Tuning a minibinder against an AraC family regulator

The target is an AraC family transcriptional regulator from Bacteroidaceae, possibly a single domain of it.

Target sequence: MIETLPSGIRLKNLIQSQHTEILSREKNNDKFLHLYDIGAYWVAFERSACRLNGLFSKSELTLFRVPDCVEYVVMASVPADEAEVCLSEFIILHDGIYRKVRSEHSLPTGDYRHWHEMAVRSVLL

Starting minibinder: GEYNVPFEGQSFRLVMDKEDIDNEDYTELFLVRVVKFQLRDQGVFISDYDEVKAIYERLVELIRSQ

Here is the predicted structure of the unmutated complex.
Amino acid sequence: MIETLPSGIRLKNLIQSQHTEILSREKNNDKFLHLYDIGAYWVAFERSACRLNGLFSKSELTLFRVPDCVEYVVMASVPADEAEVCLSEFIILHDGIYRKVRSEHSLPTGDYRHWHEMAVRSVLL
Amino acid sequence: GEYNVPFEGQSFRLVMDKEDIDNEDYTELFLVRVVKFQLRDQGVFISDYDEVKAIYERLVELIRSQ
Repeated sequence: MIETLPSGIRLKNLIQSQHTEILSREKNNDKFLHLYDIGAYWVAFERSACRLNGLFSKSELTLFRVPDCVEYVVMASVPADEAEVCLSEFIILHDGIYRKVRSEHSLPTGDYRHWHEMAVRSVLL
Repeated sequence: GEYNVPFEGQSFRLVMDKEDIDNEDYTELFLVRVVKFQLRDQGVFISDYDEVKAIYERLVELIRSQ
């Protein structure tokens, strides 16, 4: 395995191989920030993207679709070194590229759905 | 494939597959972000979306010229 793959290719591979599990973790995700270390960046999806964007307002958003899903997936990204600074106060569980942080704040579904709609509109403009 | 992409007197080594630029599930914004990530791998920080998009467009031209 080549450990020096470009971060963009690592991202594509992550989405292709794990999108079902990633999105399953986000369904009804009221407790956690799920992050993925793709090299130069850490990324988060959906509810976790919302939480990351709330913690680091300079996080960057983008959109993509996966098979079997008509809605856009919102992804937030933060440079890896900045993510470590931003989350320095948190206990971070590591498992390979996966990082798990327990959220201290609830994210009600209505608030999340509103954020998702605004994020999609702002990125597509 | 892998390409040397010229932009404003510099050259960037970028990877992107032809099938990705034609994939309707990948938005242009997503693909431009993939380019930005690869620039960051090389220590290049470009915050202006339109500059990264211009580099992406040069990459697409190279891909389609084959």

Every structure here is computed, and every verdict on binding comes from those models rather than from measurement.

We begin with D25N, R33H and F37I. The binder's D25 and R33 form salt bridges with the target's R65 and E60, while F37 lies in a patch formed by target residues S7, G8, L11, I38, Y41, M75 and S77. What this variant does to predicted binding, relative to the starting design, is reduce it. Both bridges go, although H33 gains a hydrogen bond to the target's S77, and I37 reaches only S7, G8 and Y41. The losses may add up, but we cannot apportion them. The start remains our working design.

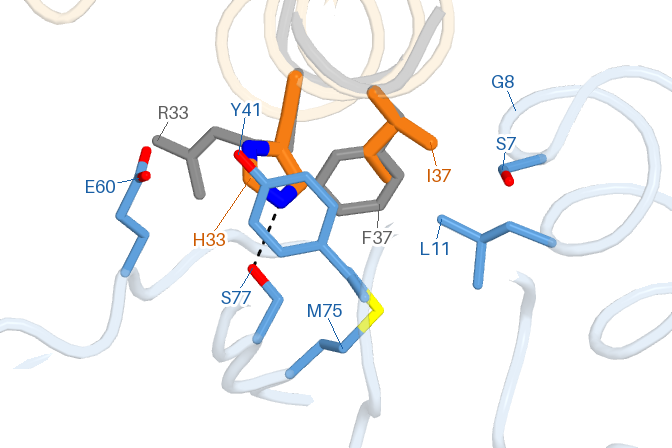
F37I and R33H near target residues L11, Y41, E60 and S77, with old side chains gray, new ones orange and the target's residues blue. The close-ups each come from a single predicted structure, whose polar contacts are dashed; the discussion ignores those that don't recur across predictions.

Next come D25S, Y26K and D41N. D25 pairs with the target's R65, Y26 grazes its K12, Q16 and F64, and D41 hydrogen-bonds to the side chain and backbone of its S7. As a result of these edits, predicted affinity falls sharply. The model cannot place the binder reliably, so there are no new contacts to read. Removing two negative charges and adding a positive one may disturb separate anchors at once.

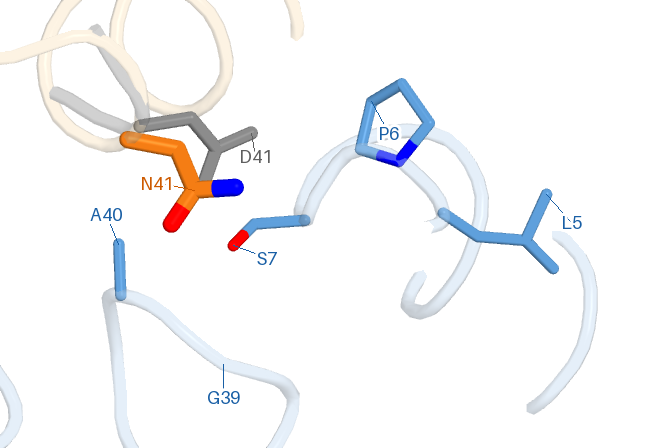
D41N, laid onto the earlier design's pose, near target residues P6, S7 and A40.

Now take V15T, E24A and R40E. V15 touches the target's I9, and the backbone of E24 bonds to its R65. R40 lies along the target's A40, Y41 and P79 and forms a salt bridge with D81. Carrying these edits, the modelled complex appears far less stable than the working design. T15 and A24 preserve the old contacts. E40 hydrogen-bonds to the target's Y41, but loses D81 and sits near the like charge of E60, and the binder's D25 loses its bridge too. Charge reversal beside acidic target residues is the likeliest culprit.

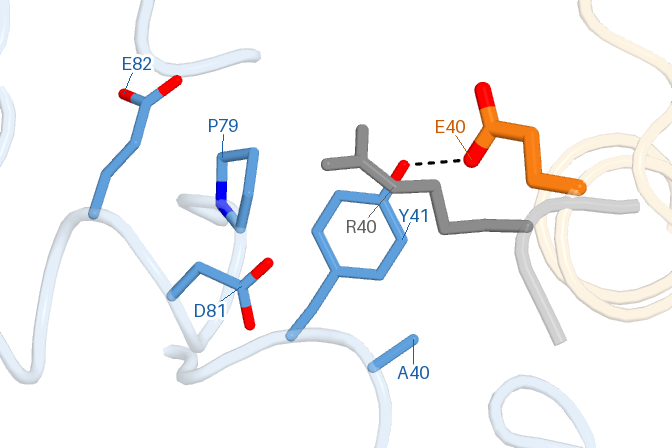
R40E beside target residues A40, Y41, P79 and D81.

We turn to L29P, R33H and F37L. L29 rests against the target's T62 and V123, R33 pairs with E60, and F37 fills the patch around L11 and Y41. This variant's predicted affinity is about the same, and we keep the working design. P29 makes a backbone hydrogen bond to the target's T62, H33 bonds to S77, and L37 still reaches S7, G8, L11 and Y41. Apparently, in this combination, neither the arginine nor the aromatic ring is essential.

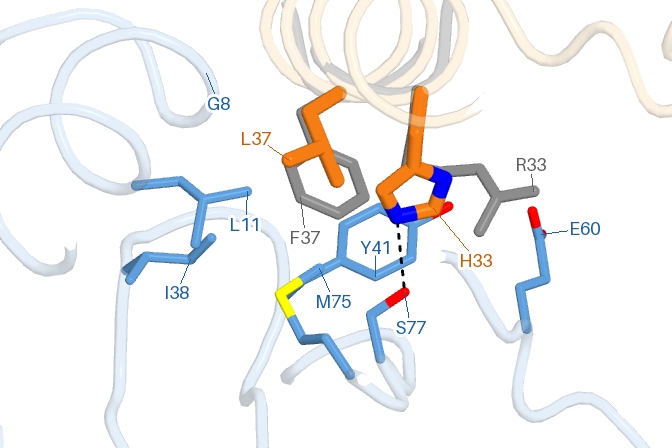
F37L and R33H among target residues L11, Y41, E60 and S77.

Consider F37K alone, replacing the ring that touches the target's L11, I38, Y41 and M75. What it does to predicted binding is reduce it greatly. No dependable pose emerges. With a single edit we know where the damage comes from, and the probable reason is the cost of burying a charge among largely nonpolar side chains.

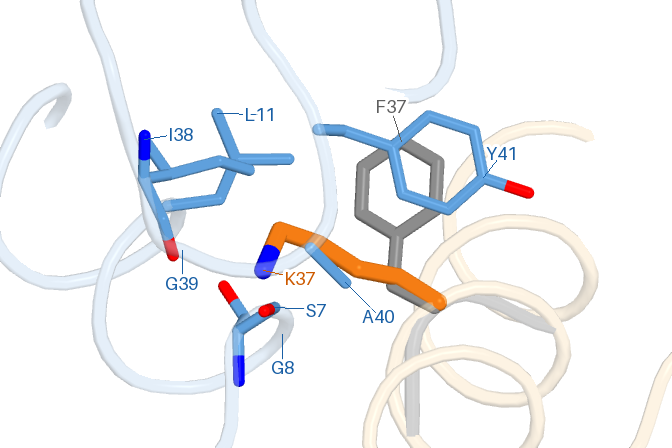
F37K, laid onto the earlier design's pose, near target residues L11, I38 and Y41.

The next variant combines V15P, D25N and R33H. V15, on a binder strand, touches the target's I9, while D25 and R33 bridge to R65 and E60. With these edits, predicted affinity increases, and this becomes the working design. The backbone of P15 hydrogen-bonds to the target's K12, and the binder's R13 now meets P6 and I9. N25 keeps its backbone bond to the target's R65, and H33 bonds to E60 and touches T62. The gain comes despite lost salt bridges, including the one from the binder's D17 to the target's K12. The opening variant also had D25N and R33H, so the difference lies in adding P15, retaining F37, or both.

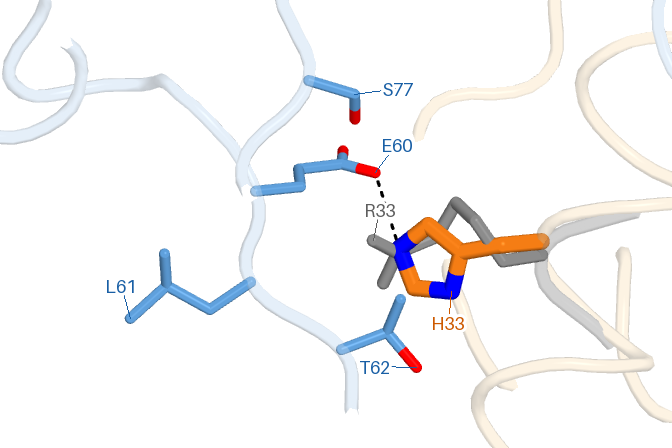
R33H beside target residues E60, T62 and S77.

Now M16D changes a strand residue that only brushes the target's K12. Carrying it, the modelled complex appears less stable than the working design. D16 finds no lasting partner, and the binder's R13 loses the target's I9 while P15 loses its bond to K12. Aspartate is a poor strand former, so it may unsettle the segment that presents those neighbors.

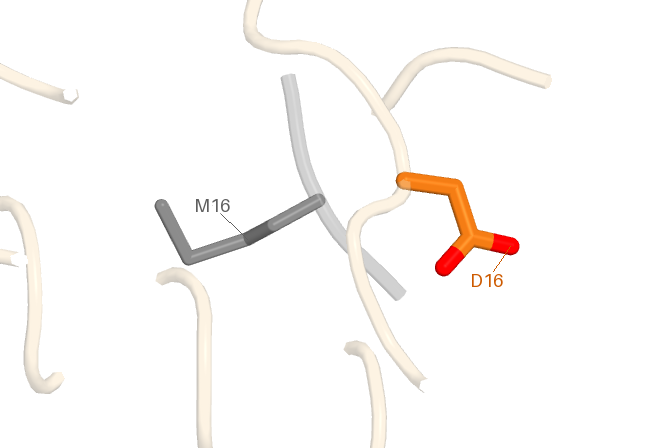
M16D, with the old binder laid onto the new pose and no target residue close enough to draw.

We move to D20A, F37N and Q38G. D20 forms a salt bridge with the target's K12, F37 occupies the nonpolar patch, and Q38 touches the target's P6. This variant's predicted affinity drops steeply, and the model finds no convincing placement. A polar amide in the patch and a flexible glycine in the helix are both plausible liabilities, though neither is isolated.

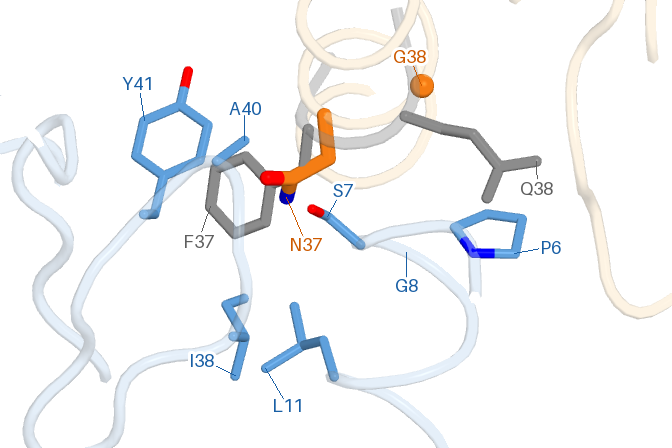
F37N and Q38G near target residues P6, L11, I38 and Y41.

Then we have L14Y, Y26I and H33N. L14 and Y26 are at the margins, just reaching the target's I9 and the area around K12, while H33 engages E60 and T62. What this variant does to predicted binding is weaken it severely. Its pose is too uncertain to interpret, and the old contacts do not identify the responsible edit.

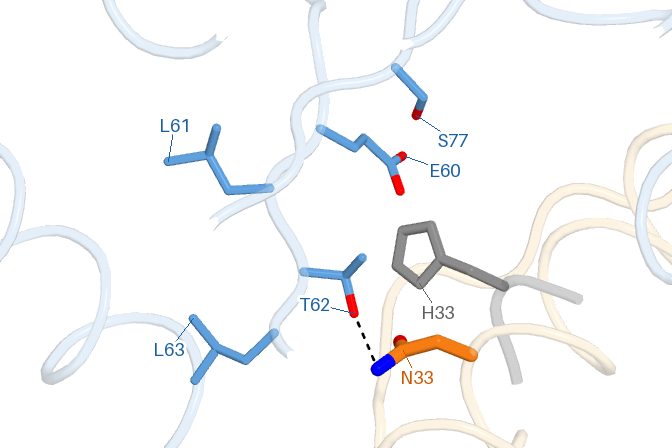
H33N near target residues E60, T62 and S77.

Next are F30Y, Q38L and D41S. F30 nestles against the target's L11, I15 and F64, with a backbone bond to T62; Q38 touches P6, and D41 bonds to S7. As a result of these edits, predicted affinity plunges, with no trustworthy pose. Tyrosine may push a hydroxyl into nonpolar surroundings, and serine may be too short to replace the aspartate.

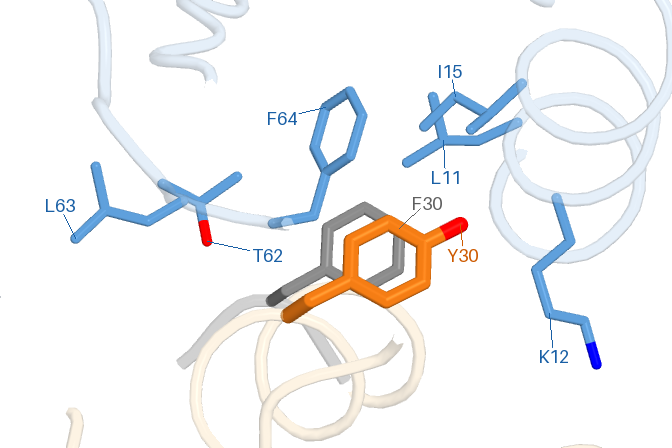
F30Y among target residues L11, I15, T62 and F64.

Now try M16E, F30W and D41L. M16 skims the target's K12, F30 sits against L11, I15 and F64, and D41 bonds to S7. Carrying these edits, the modelled complex appears much less stable, and its arrangement is unresolved. Tryptophan could crowd the site, and a leucine side chain cannot hydrogen-bond, but the edit at 16 may contribute as well.

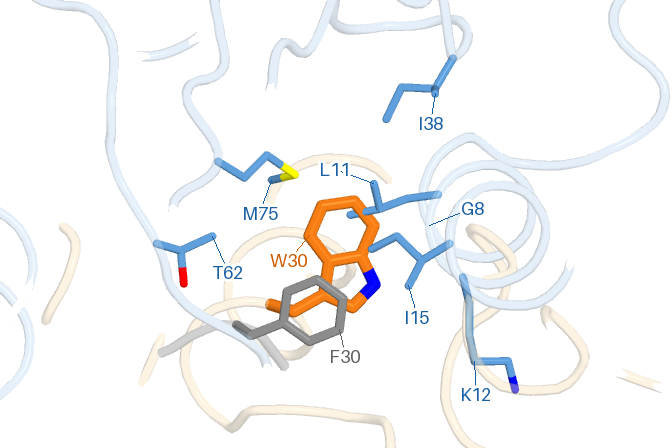
F30W, laid onto the earlier design's pose, near target residues L11, I15 and M75.

The following variant has P15L, D20K and E24R. P15 and D20 both engage the target's K12, and the backbone of E24 bonds to R65. Its predicted affinity is far lower, again without a reliable pose. Two acidic side chains turn basic near positive target residues, so repulsion is a reasonable guess, alongside the loss of the proline.

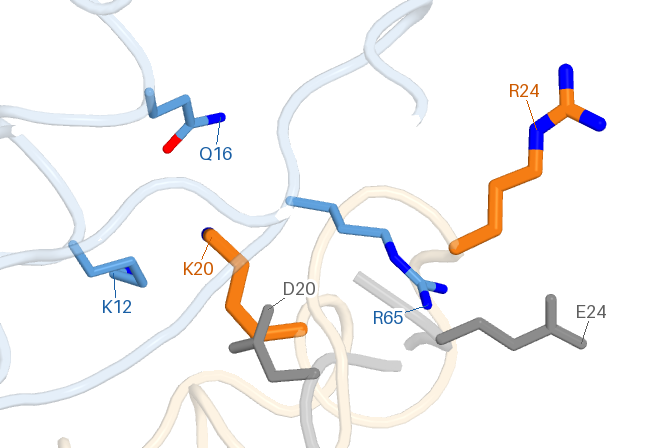
D20K and E24R near target residues K12, Q16 and R65.

We come to E24P, F37I and Q38D. E24 has that backbone bond to the target's R65, F37 covers the nonpolar patch, and Q38 touches P6. What this variant does to predicted binding is improve it, and it becomes the working design. P24 has no persistent target contact, I37 touches the target's S7, I38 and Y41, and D38 hydrogen-bonds to the backbone of G8. The binder's P15 trades its bond to K12 for contact with P6 and I9, displacing R13 there, and Y26 settles against the target's K12. The new hydrogen bond and a stiffer loop may both help. Notice that F37I also appeared in a losing variant, so its company evidently matters.

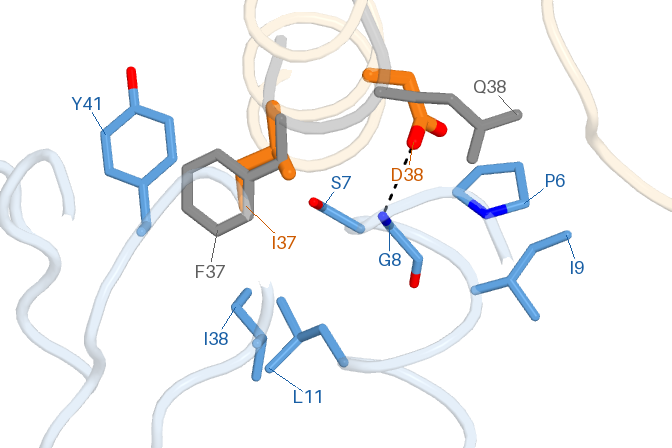
F37I and Q38D near target residues S7, G8, I38 and Y41.

Now L29P comes on its own. L29, early in the binder's second helix, touches the target's V123 and L124 and makes a backbone bond to T62. As a result of this edit, predicted affinity increases, and we carry it forward. P29 keeps the bond and the contact with V123 but lets go of L124, so the contacts do not explain the gain. Proline is often comfortable at the start of a helix and may hold this backbone ready to bind.

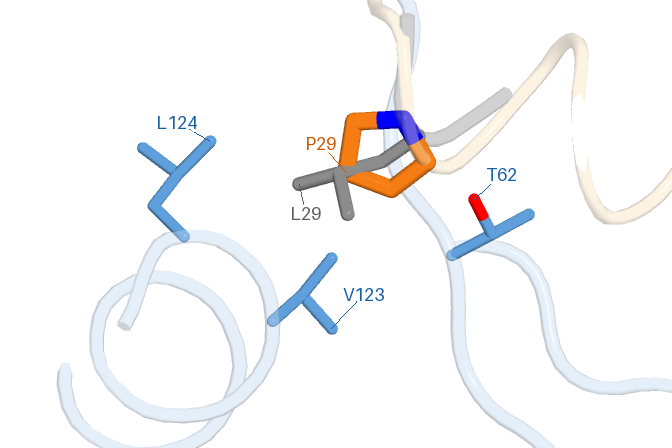
L29P beside target residues T62, V123 and L124.

Take N25V, R40F and D41Q. N25 bonds backbone to backbone with the target's R65, R40 bridges to D81, and D41 bonds to S7. Carrying these edits, the modelled complex appears less stable than the working design. V25 and Q41 preserve the hydrogen bonds, and F40 still touches the target's Y41 and P79. The missing bridge to D81 is a likely cost, and the binder's F30 also loses touch with the target's K12.

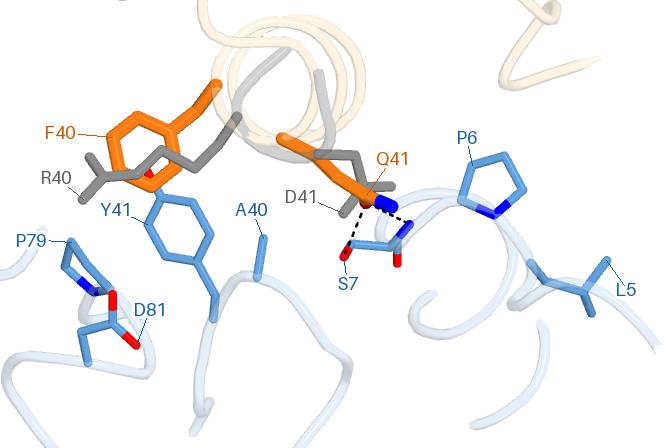
D41Q and R40F near target residues S7, Y41, P79 and D81.

Here is D20S alone, at the residue that forms a salt bridge with the target's K12. This variant's predicted affinity is essentially maintained, and the working design keeps D20. Serine hydrogen-bonds to the same lysine, which suggests that a neutral polar partner is enough here.

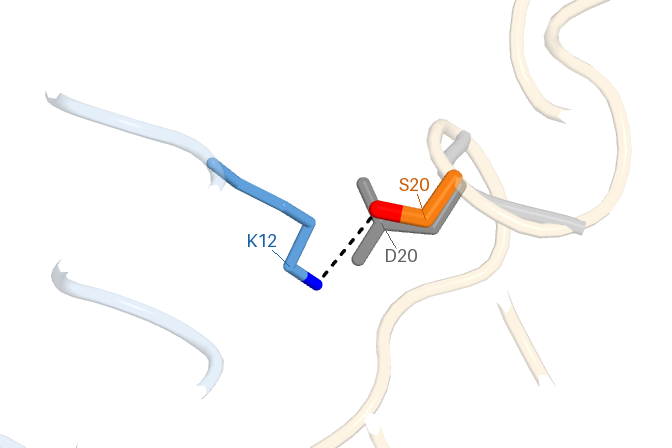
D20S beside the target's K12.

Next we have N25L, K36Y and D41A. N25 lies along the target's R65, K36 bridges to E60, and D41 bonds to S7. What this variant does to predicted binding is reduce it substantially. L25 extends to the target's V66 and P67, and Y36 touches Y41 and hydrogen-bonds to E60. But A41 cannot keep the bonds to S7, and the binder's salt bridges from 36 and 40 both vanish. The added surface contact apparently cannot repay those polar losses.

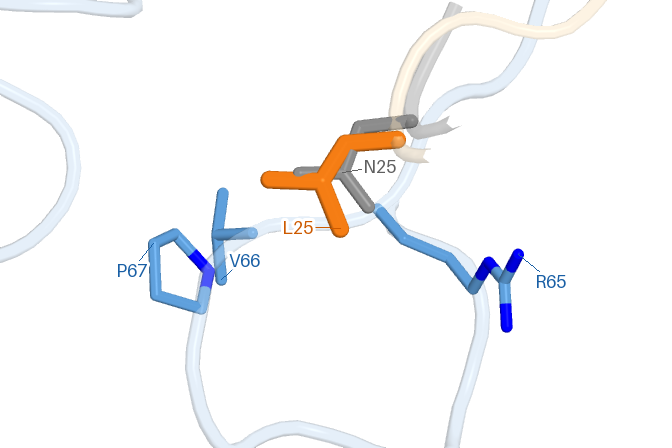
N25L beside target residues R65, V66 and P67.

Consider N25H, P29N and I37V. N25 bonds to the target's R65, P29 meets T62 and V123, and I37 touches S7, I38 and Y41. With these edits, predicted affinity decreases greatly. H25 adds contact with the target's P67, and N29 bonds to the backbone of L61 and L63. V37, however, falls short of the target's I38, and the binder's P15 and Y26 lose their snug contacts. Giving up the proline at 29 and underfilling the patch may both matter.

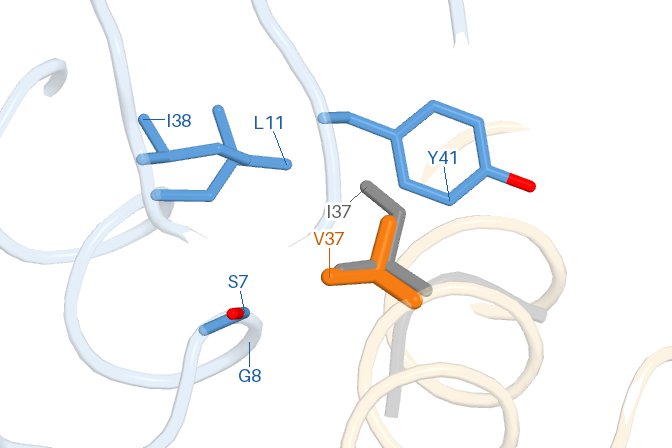
I37V among target residues S7, I38 and Y41.

The best design overall is therefore the one that emerged from the single L29P edit. It carries V15P, E24P, D25N, L29P, R33H, F37I and Q38D, and is predicted to bind far better than the start, with a confidently modelled interface.

Final minibinder: GEYNVPFEGQSFRLPMDKEDIDNPNYTEPFLVHVVKIDLRDQGVFISDYDEVKAIYERLVELIRSQ

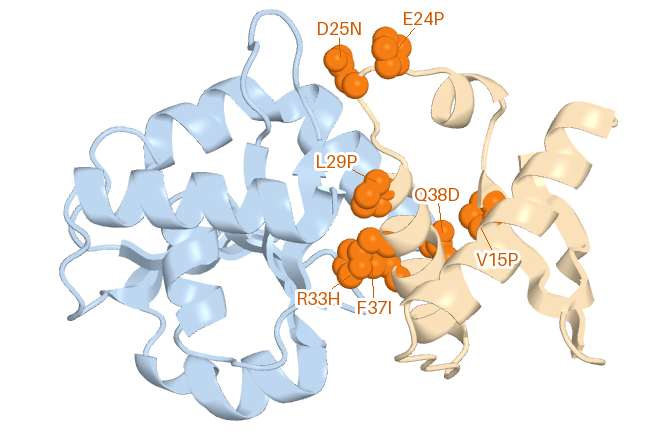
The whole final complex, with the target pale blue, the binder pale orange and side chains that differ from the start as orange spheres.

So what does this target want? The predictions favor nonpolar side chains at the heart of the binder's second helix: phenylalanine at 30 against the target's L11, I15 and F64, valine at 34 over G8, and isoleucine, leucine or phenylalanine at 37 beside Y41. Around them, they favor K36 and R40 facing the target's acidic E60 and D81, histidine at 33, and aspartates at 38 and 41 bonding to G8 and S7. The binder's N25, T27 and P29 hold the target's stretch from T62 to R65 through hydrogen bonds involving backbone atoms. Position 20 accepts aspartate or serine opposite the target's K12. Proline helps at 29 on its own, while the prolines at 15 and 24 are supported only in combination.

The clearest things to avoid, by these predictions, are lysine at 37 and aspartate at 16. Reversing the charge at 20 or 40, enlarging F30, shrinking 37 to valine and replacing D41 also look unfavorable, although each of those changes came with other edits.